Target: lipid/polyisoprenoid-binding YceI-like domain-containing protein from Flavobacteriales.

Target sequence: MKKIAIVLGVVCLTTFSCTENKVEENVNKPIEEVVVTQEEPSDIVDGVVKNSVVKWIGFKTTEKLAVNGTFDAVQVTDTKEGTTPEQVLEGAKVRVVVSSINSGAEDRDGKLKMILFGAMENTADIYGVINFKGGKTYITFTLNNVSKEYEVASKFENNVFTINTTVDLANFNANAAVEALNTACGDLHKGADGVTKTWSEVEIEGSIEFSEEFGK

Starting minibinder sequence: MFFEQYFSREFIRRERGYLEEFFEEYPLEFFKEYLRRALESDERFTAKDLEMGYHAALYLQYLEYEDPEGYDEELEELIRRYLRKLRRQRRQ

Co-folded model of the target and the binder:
């Protein structure tokens, strides 16, 4: 039986390097819910992260036209001493400040904040917890009072740790929120066929730039 | 407080001129009357209902940050009811 099946508070095999250009389909289904009941002694340090940002791509109309944006206020805490990104980021907590959403259009940002996120619960912040297992990167997202673990693509280049995944808001009980946004956006989300549509799938790229280079 | 999760102080400060002009045309009582009517219906919110709810919340957050003596607790409760209806509004 595999000894690495211990899930709660996993301080697992930390031998991972960044996964380079891993083209795994991001699984829209959560792998596992995580209940955190353990507190491990830790060598948590502050100030290891210089900058972090989340980029998102939403989609509208039946043609699935992209709408690009960011969250500009992203905080990473519970980092550790280490000589690799994986060692530093194991168990790290990512706080995404929803009011920092930026699509380049203030009216769209307002509708996203009050209508999309306003139709959800406890959404001042979106949280992620980073874990590494079996050479793979996982993020436990918490949104709308729902926590789900996703396997994500990751890479480390130019002192920046980057993850990529696709998240379906339906997995976070947010279909009503997506529909409310779709109604509020009306003609802006209407395609050539006259159908108003807002997709629940969102592409996510999270980036963490470290304060100091590893191995220097 | 309650609405700081939707609007930062920096955002409210940046939009101050727009908000003041808008709220001269749509004073606090208009939002309260609008929301009372919208919340008594069992029908899904229209696009206008969603726009008015958005602006009502923005107004309340503006009051909290820029004119706290004008903060209106009845409007806050109406917006809480608005958010609950949004969450219940299903596509079935």
């Amino acid at each position: 039986m595999k000894k690495i099946a211990i899930v709660l508070g996993v301080v697992c095999l930390t031998t991972f390097s960044c996964t380079e250009n891993k083209v795994e389909e991001n699984v829209n289904k959560p792998i596992e819910e995580v209940v955190v009941t353990q507190e491990e002694p830790s060598d948590i340090v502050d100030g290891v992260v210089k900058n972090s940002v989340v980029k998102w791509i939403g989609f509208k109309t039946t043609e699935k036209l992209a709408v690009n944006g960011t969250f500009d206020a992203v905080q990473v805490t519970d980092t550790k001493e280490g000589t690799t990104p994986e060692q530093v980021l194991e168990g790290a907590k990512v706080r995404v400040v929803v009011s920092s959403i930026n699509s380049g259009a203030e009216d769209r940002d307002g509708k996203l904040k009050m209508i999309l996120f306003g139709a959800m619960e406890n959404t001042a912040d979106i949280y992620g917890v980073i874990n590494f297992k079996g050479g793979k990167t996982y993020i436990t997202f918490t949104l709308n009072n729902v926590s789900k673990e996703y396997e994500v693509a990751s890479k480390f280049e130019n002192n920046v740790f980057t993850i990529n995944t696709t998240v379906d808001l339906a997995n976070f009980n947010a279909n009503a929120a997506v529909e409310a946004l779709n109604t509020a956006c009306g003609d802006l989300h209407k395609g050539a066929d006259g159908v108003t549509k807002t997709w629940s799938e969102v592409e996510i790229e999270g980036s963490i730039e470290f304060s100091e280079e590893f191995g220097k | 407080m309650f609405f700081e999760q939707y609007f930062s102080r920096e955002f409210i400060r940046r939009e101050r001129g727009y908000l003041e002009e808008f709220f001269e045309e749509y004073p606090l009582e208009f939002f309260k009357e609008y929301l009372r009517r919208a919340l008594e219906s069992d029908e899904r919110f229209t696009a206008k209902d969603l726009e008015m709810g958005y602006h009502a919340a923005l107004y309340l957050q503006y009051l909290e940050y820029e004119d706290p003596e004008g903060y209106d607790e009845e409007l806050e409760e109406l917006i809480r009811r608005y958010l609950r209806k949004l969450r219940r509004q299903r596509r079935q």

All structures and effects described here are computational predictions, and none has been checked by experiment.

## Mutant 1

The binder changes are Y to F at position 6, L to Y at 50 and L to I at 86. Loop residue Y6 contacts target K113, M114 and G118; L50, in helix 3, contacts target I115, T183 and A184; and L86, in helix 4, contacts target A119.

Predicted binding is stronger, and this mutant becomes the current lead. In an adjusted pose, F6 leaves target G118 but forms a backbone hydrogen bond to K113, Y50 additionally reaches target A180, and I86 reaches target I115. The larger ring at 50 may cover its mostly nonpolar patch better, although no change can be credited individually.

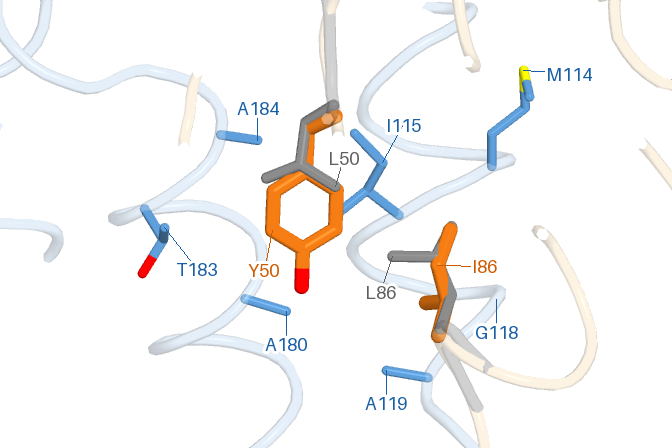
Binder L50Y and L86I near target I115, A119, A180, T183 and A184, with old side chains gray, new ones orange and target residues blue. Each close-up shows one of several predicted models, with close polar atoms joined by dashes; the discussion ignores those that don't recur across predictions.

## Mutant 2

The changes are M to K at position 1, K to E at 48 and Y to Q at 50. Binder M1 and K48 make no lasting target contact, whereas Y50 rests against target I115, A180, T183 and A184.

The result is a large predicted loss, with no reliable binding arrangement. Placing a polar amide on the patch under Y50 is a plausible cause.

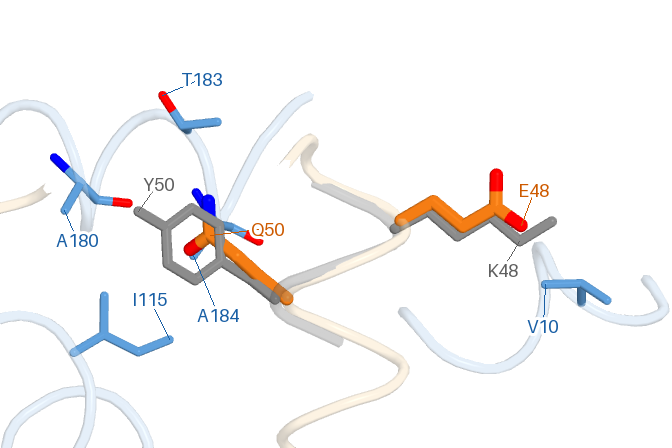
Binder Y50Q and K48E with target V10, I115, A180, T183 and A184.

## Mutant 3

Y to Q at position 50 is combined with R to K at 14 and I to L at 79. Binder R14, in helix 1, forms a salt bridge with target E106, Y50 covers the patch around target I115, and I79 lies outside the interface.

Predicted affinity decreases sharply, and the binder cannot be placed with confidence. Lysine retains the positive charge, so suspicion falls on the change shared with mutant 2.

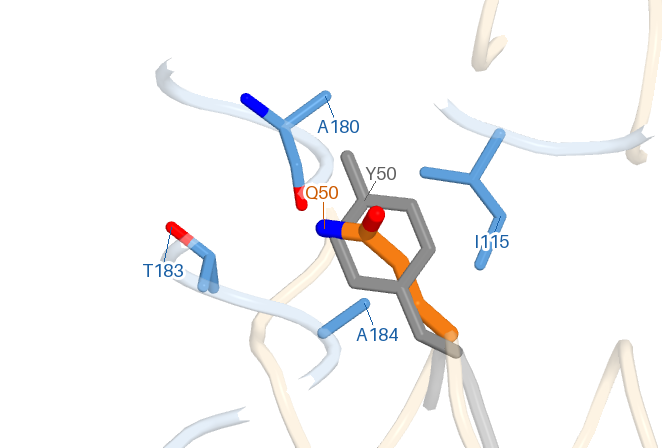
Binder Y50Q with target I115, A180, T183 and A184.

## Mutant 4

The single change R to L at position 14 replaces the binder's salt-bridge partner for target E106.

Predicted binding is weaker. L14 makes no sustained contact, and the binder repositions, separating its I86 from target I115. The likely reason is that leucine cannot pair with a carboxylate.

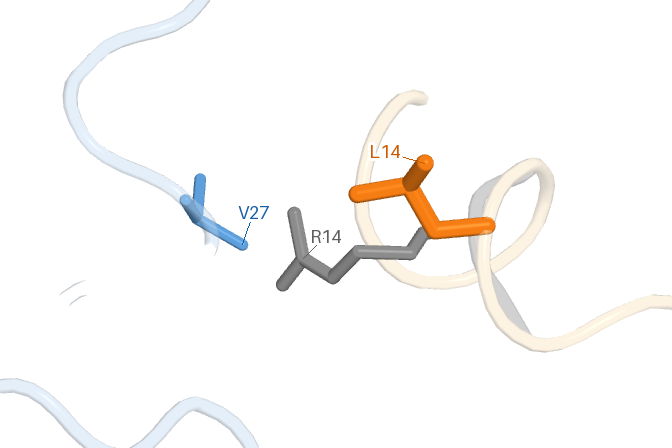
Binder R14L with target V27.

## Mutant 5

Y to Q at position 50 is made alone, replacing the ring that lies against target I115, A180, T183 and A184.

A large predicted loss follows, again without a dependable pose. This change is therefore sufficient to account for mutants 2 and 3, whose other changes cannot be judged. Glutamine probably offers the patch too little rigid, nonpolar surface.

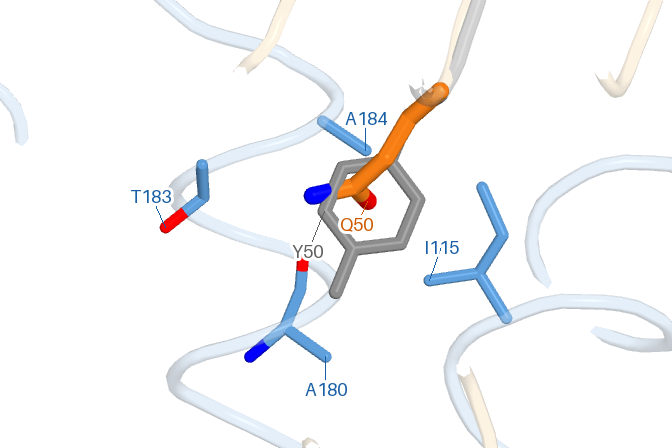
The single binder change Y50Q beside target I115, A180, T183 and A184.

## Mutant 6

The change is R to K at position 90, a loop residue near the binder's C terminus that only grazes target A176.

Predicted affinity is essentially unchanged, and the current lead is kept. K90 has no persistent contact, while a small rearrangement of partners elsewhere gives binder R87 a hydrogen bond to the target G118 backbone and parts binder Y54 from target D107. Position 90 appears peripheral.

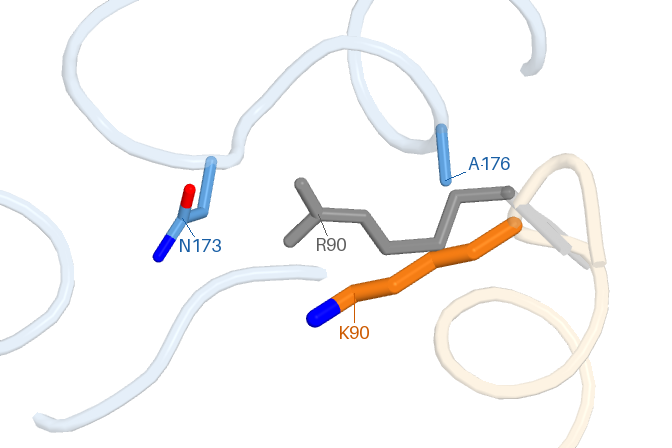
Binder R90K with target N173 and A176.

## Mutant 7

The changes are F to L at position 11 and A to P at 57. Binder F11, in helix 1, leans on target E106, and A57, in helix 3, touches target M114.

Predicted binding is much weaker, and no convincing complex emerges. Proline lacks the backbone NH needed for helical hydrogen bonding and may distort the helix carrying Y50. Losing the ring at 11 could also contribute.

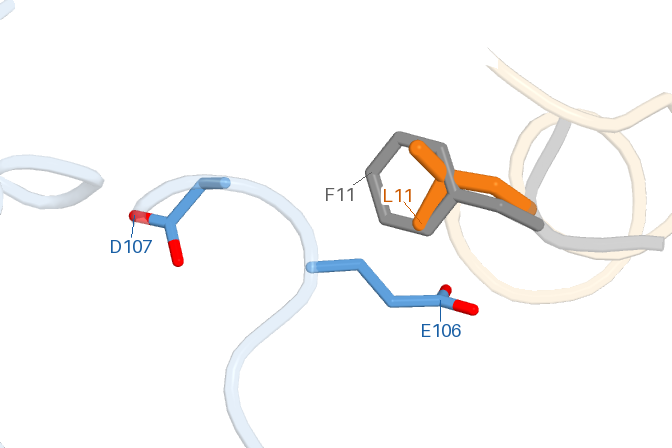
Binder F11L with target E106 and D107.

## Mutant 8

Y to M at position 50 places a different side chain over target I115, A180, T183 and A184.

Predicted affinity decreases steeply, leaving the pose uncertain. Since methionine is nonpolar, hydrophobicity alone seems insufficient. Both methionine and glutamine are slender and flexible, and may fill this site less well than a ring or the starting design's branched leucine.

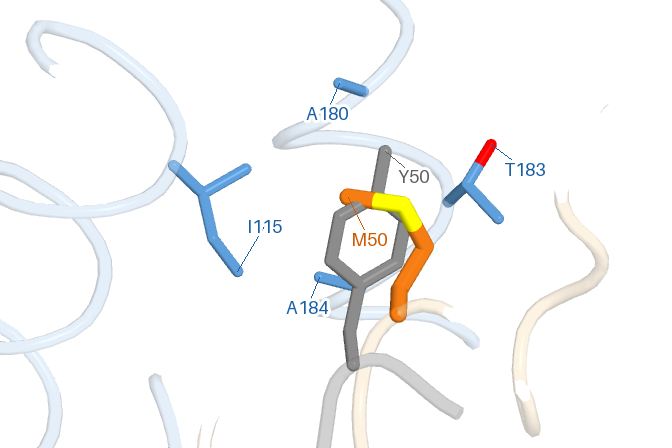
Binder Y50M with target I115, A180, T183 and A184.

## Mutant 9

This mutant carries F to N at position 11, E to D at 21 and E to D at 51. Binder F11 contacts target E106, binder E21 contacts target K2, and binder E51, in helix 3, forms a salt bridge with target K111.

The outcome is a predicted loss, with no trustworthy placement of the binder. Asparagine removes the aromatic surface, and the shorter aspartates may fall short of the lysines; these effects cannot be separated.

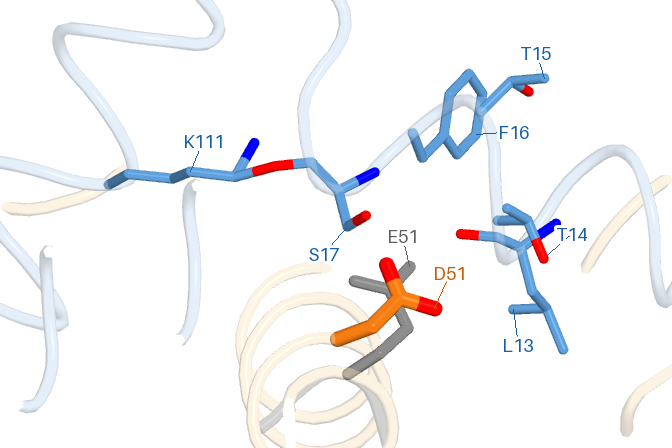
Binder E51D with target K111 and the segment from L13 to S17.

## Mutant 10

R to Y at position 14 substitutes an aromatic ring for the binder arginine paired with target E106.

Predicted affinity decreases. Y14 finds no stable partner, and in the altered pose binder Y82 and I86 leave target M114 and I115, respectively. Together with mutant 4, this suggests that position 14 needs positive charge more than bulk.

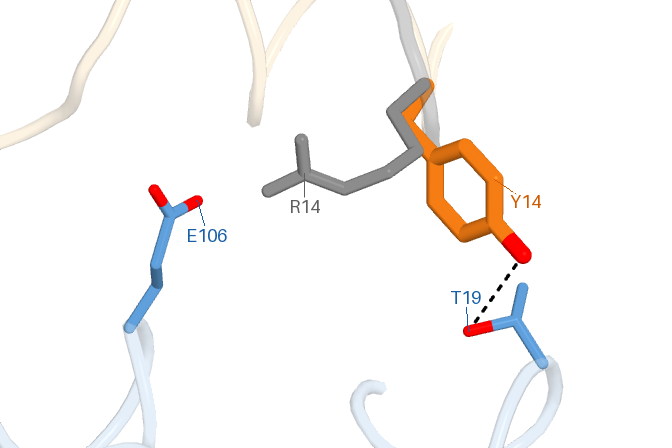
Binder R14Y with target T19 and E106.

## Mutant 11

The changes are Q to N at position 5 and E to P at 51. Binder loop residue Q5 makes a backbone hydrogen bond to target K113, and E51 pairs with target K111.

There is a large predicted loss, and the binding mode is unresolved. Proline is the likelier cause, since it removes the salt bridge and may disrupt the helix directly beside Y50.

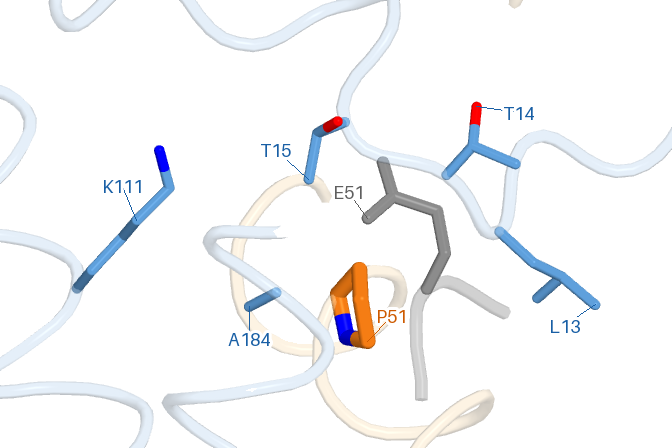
Binder E51P with target L13, T14, T15, K111 and A184.

## Mutant 12

The changes are E to I at position 25, F to L at 45 and K to R at 48. Of these binder residues, only F45 meets the target, brushing T183.

Predicted binding weakens. The new side chains engage the target no more than the old ones, but the binder moves: its A47 gains target T183, while its Y82 and I86 lose target M114 and I115. Contacts at the changed positions do not explain the result.

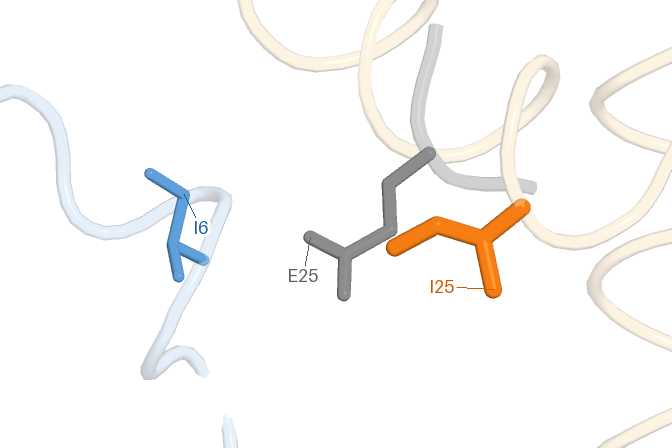
Binder E25I with target I6.

## Mutant 13

F to D at position 30 alters a residue in binder helix 2 that has no regular contact with the target.

Predicted affinity increases, making this the current lead. D30 also stays clear of the target. As the pose adjusts, binder F11 gains target D107 and binder R90 gains target E121, while binder E21 and I86 lose target K2 and I115. The effect is presumably indirect, and these exchanges do not clearly explain it.

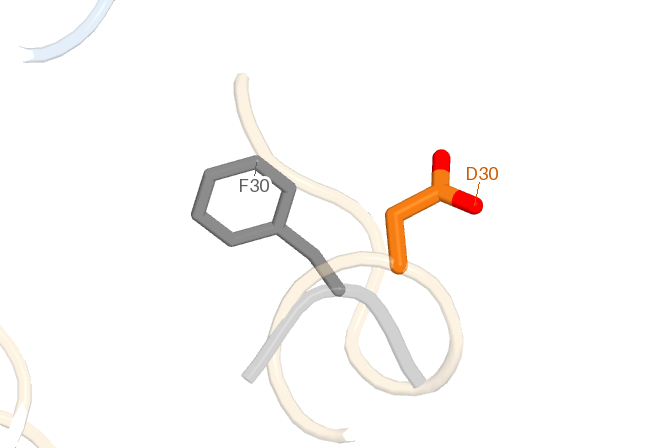
Binder F30D, with no target residue near enough to be drawn.

## Mutant 14

The changes are E to T at position 77 and I to L at 79, both in binder helix 4 and both outside the interface.

A large predicted gain results, and this mutant replaces the current lead. Neither new residue engages the target, and binder A57 loses target M114 as the pose moves, so contacts offer no explanation. The pair may alter how helix 4 sits within the binder, but neither change is tested alone.

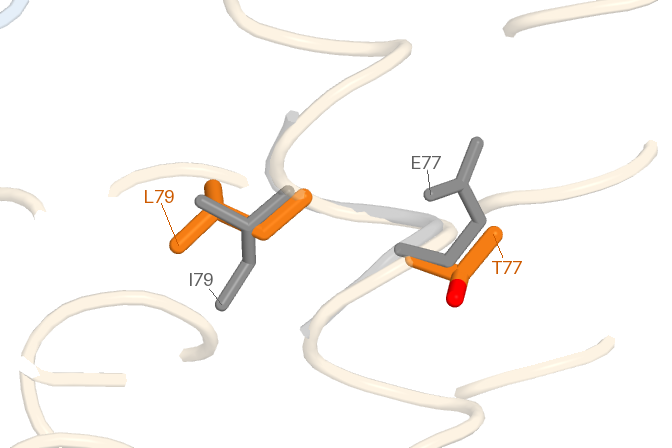
Binder E77T and I79L, with no target residue close enough to appear.

## Mutant 15

F to W at position 6 is paired with E to K at 64. Binder F6 lies against target K113 and M114 and makes a backbone hydrogen bond to K113, while E64 has no consistent target partner.

Predicted binding is far weaker, without a well-defined complex. Tryptophan may fit poorly where a smaller ring sits, although the charge reversal at 64 cannot be excluded.

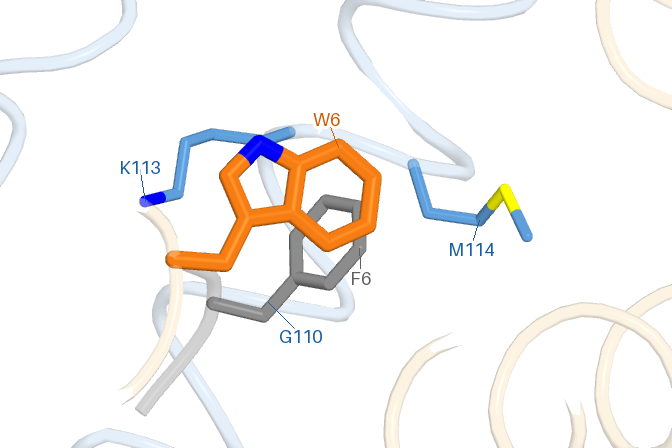
Binder F6W with target G110, K113 and M114.

## Mutant 16

The changes are F to W at position 11 and R to M at 13. Binder F11 rests on target E106 and D107, and binder R13 lightly contacts target T14.

This gives a predicted loss. W11 retains both partners and M13 makes no lasting contact, but the binder moves and its R14 loses the salt bridge to target E106. The larger ring may displace that pairing, which would agree with the losses seen on replacing R14.

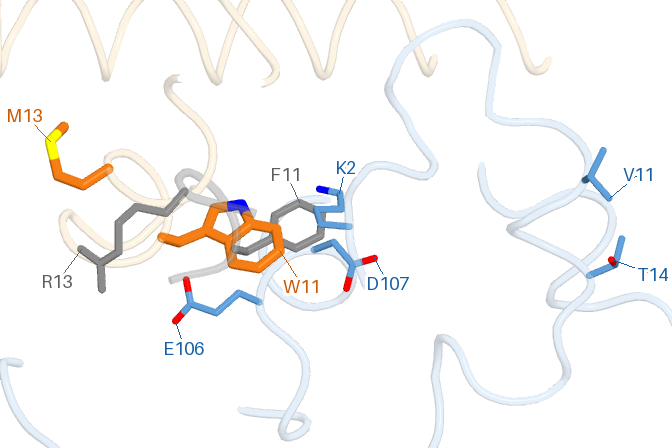
Binder F11W and R13M with target K2, V11, T14, E106 and D107.

## Mutant 17

F to L at position 11 is combined with R to W at 87. Binder F11 contacts target E106 and D107, while R87, in helix 4, skims target G118, A119, M120 and E121.

Predicted affinity decreases markedly, and no credible pose is found. Leucine may cover less than the ring does, or tryptophan may crowd the interface edge.

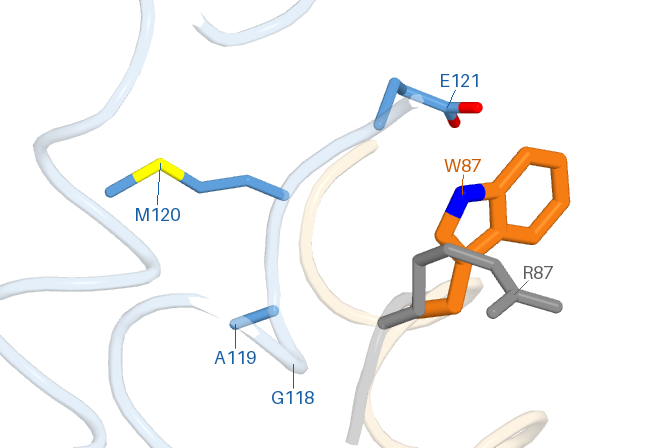
Binder R87W with target G118, A119, M120 and E121.

## Mutant 18

The changes are F to M at position 6, R to E at 14 and R to E at 87. Binder F6 contacts target K113 and M114, R14 pairs with target E106, and R87 lies loosely along target G118 to E121.

Predicted binding is much weaker, and the binder's position is undetermined. The new glutamates may repel target E106 and E121, and methionine may fit less well than the ring; the contributions are not separable.

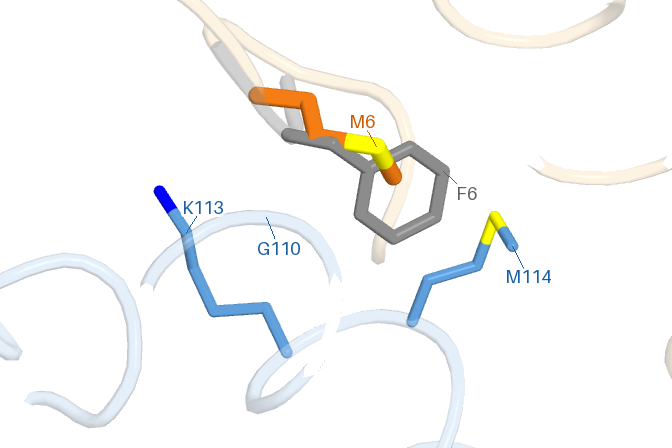
Binder F6M with target G110, K113 and M114.

## Final design and target preferences

Mutant 14 is the best design overall, with a confidently modelled interface and a large predicted gain over the start. It carries Y to F at position 6, F to D at 30, L to Y at 50, E to T at 77, I to L at 79 and L to I at 86.

Final sequence: MFFEQFFSREFIRRERGYLEEFFEEYPLEDFKEYLRRALESDERFTAKDYEMGYHAALYLQYLEYEDPEGYDEELETLLRRYLRKIRRQRRQ

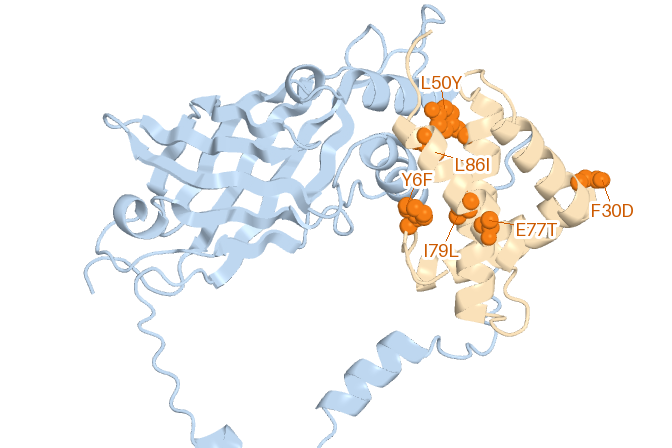
The final complex, with the target pale blue, the binder pale orange and side chains differing from the start shown as orange spheres.

The predictions most clearly favor tyrosine at binder position 50, covering target I115, A180, T183 and A184, and a positive side chain, here arginine, at 14 to pair with target E106. They also favor keeping phenylalanine at 6, against target K113 and M114, and at 11, against target E106 and D107, although these positions are only varied alongside others.

Further support comes from binder F7 on target G110, Y54 on target D107 and K111, and the nonpolar L83 and I86 on target M114 and A119, respectively. Binder S8 hydrogen bonds to target E106, and binder R16 to the backbone of target V10. Outside the interface, D30 and the T77/L79 pair are favored for reasons the contacts do not reveal.

The predictions disfavor glutamine or methionine at binder position 50 and leucine or tyrosine at 14. With less certainty, they also argue against a negative charge at 14, proline within helix 3, and larger or nonaromatic replacements for the rings at 6 and 11.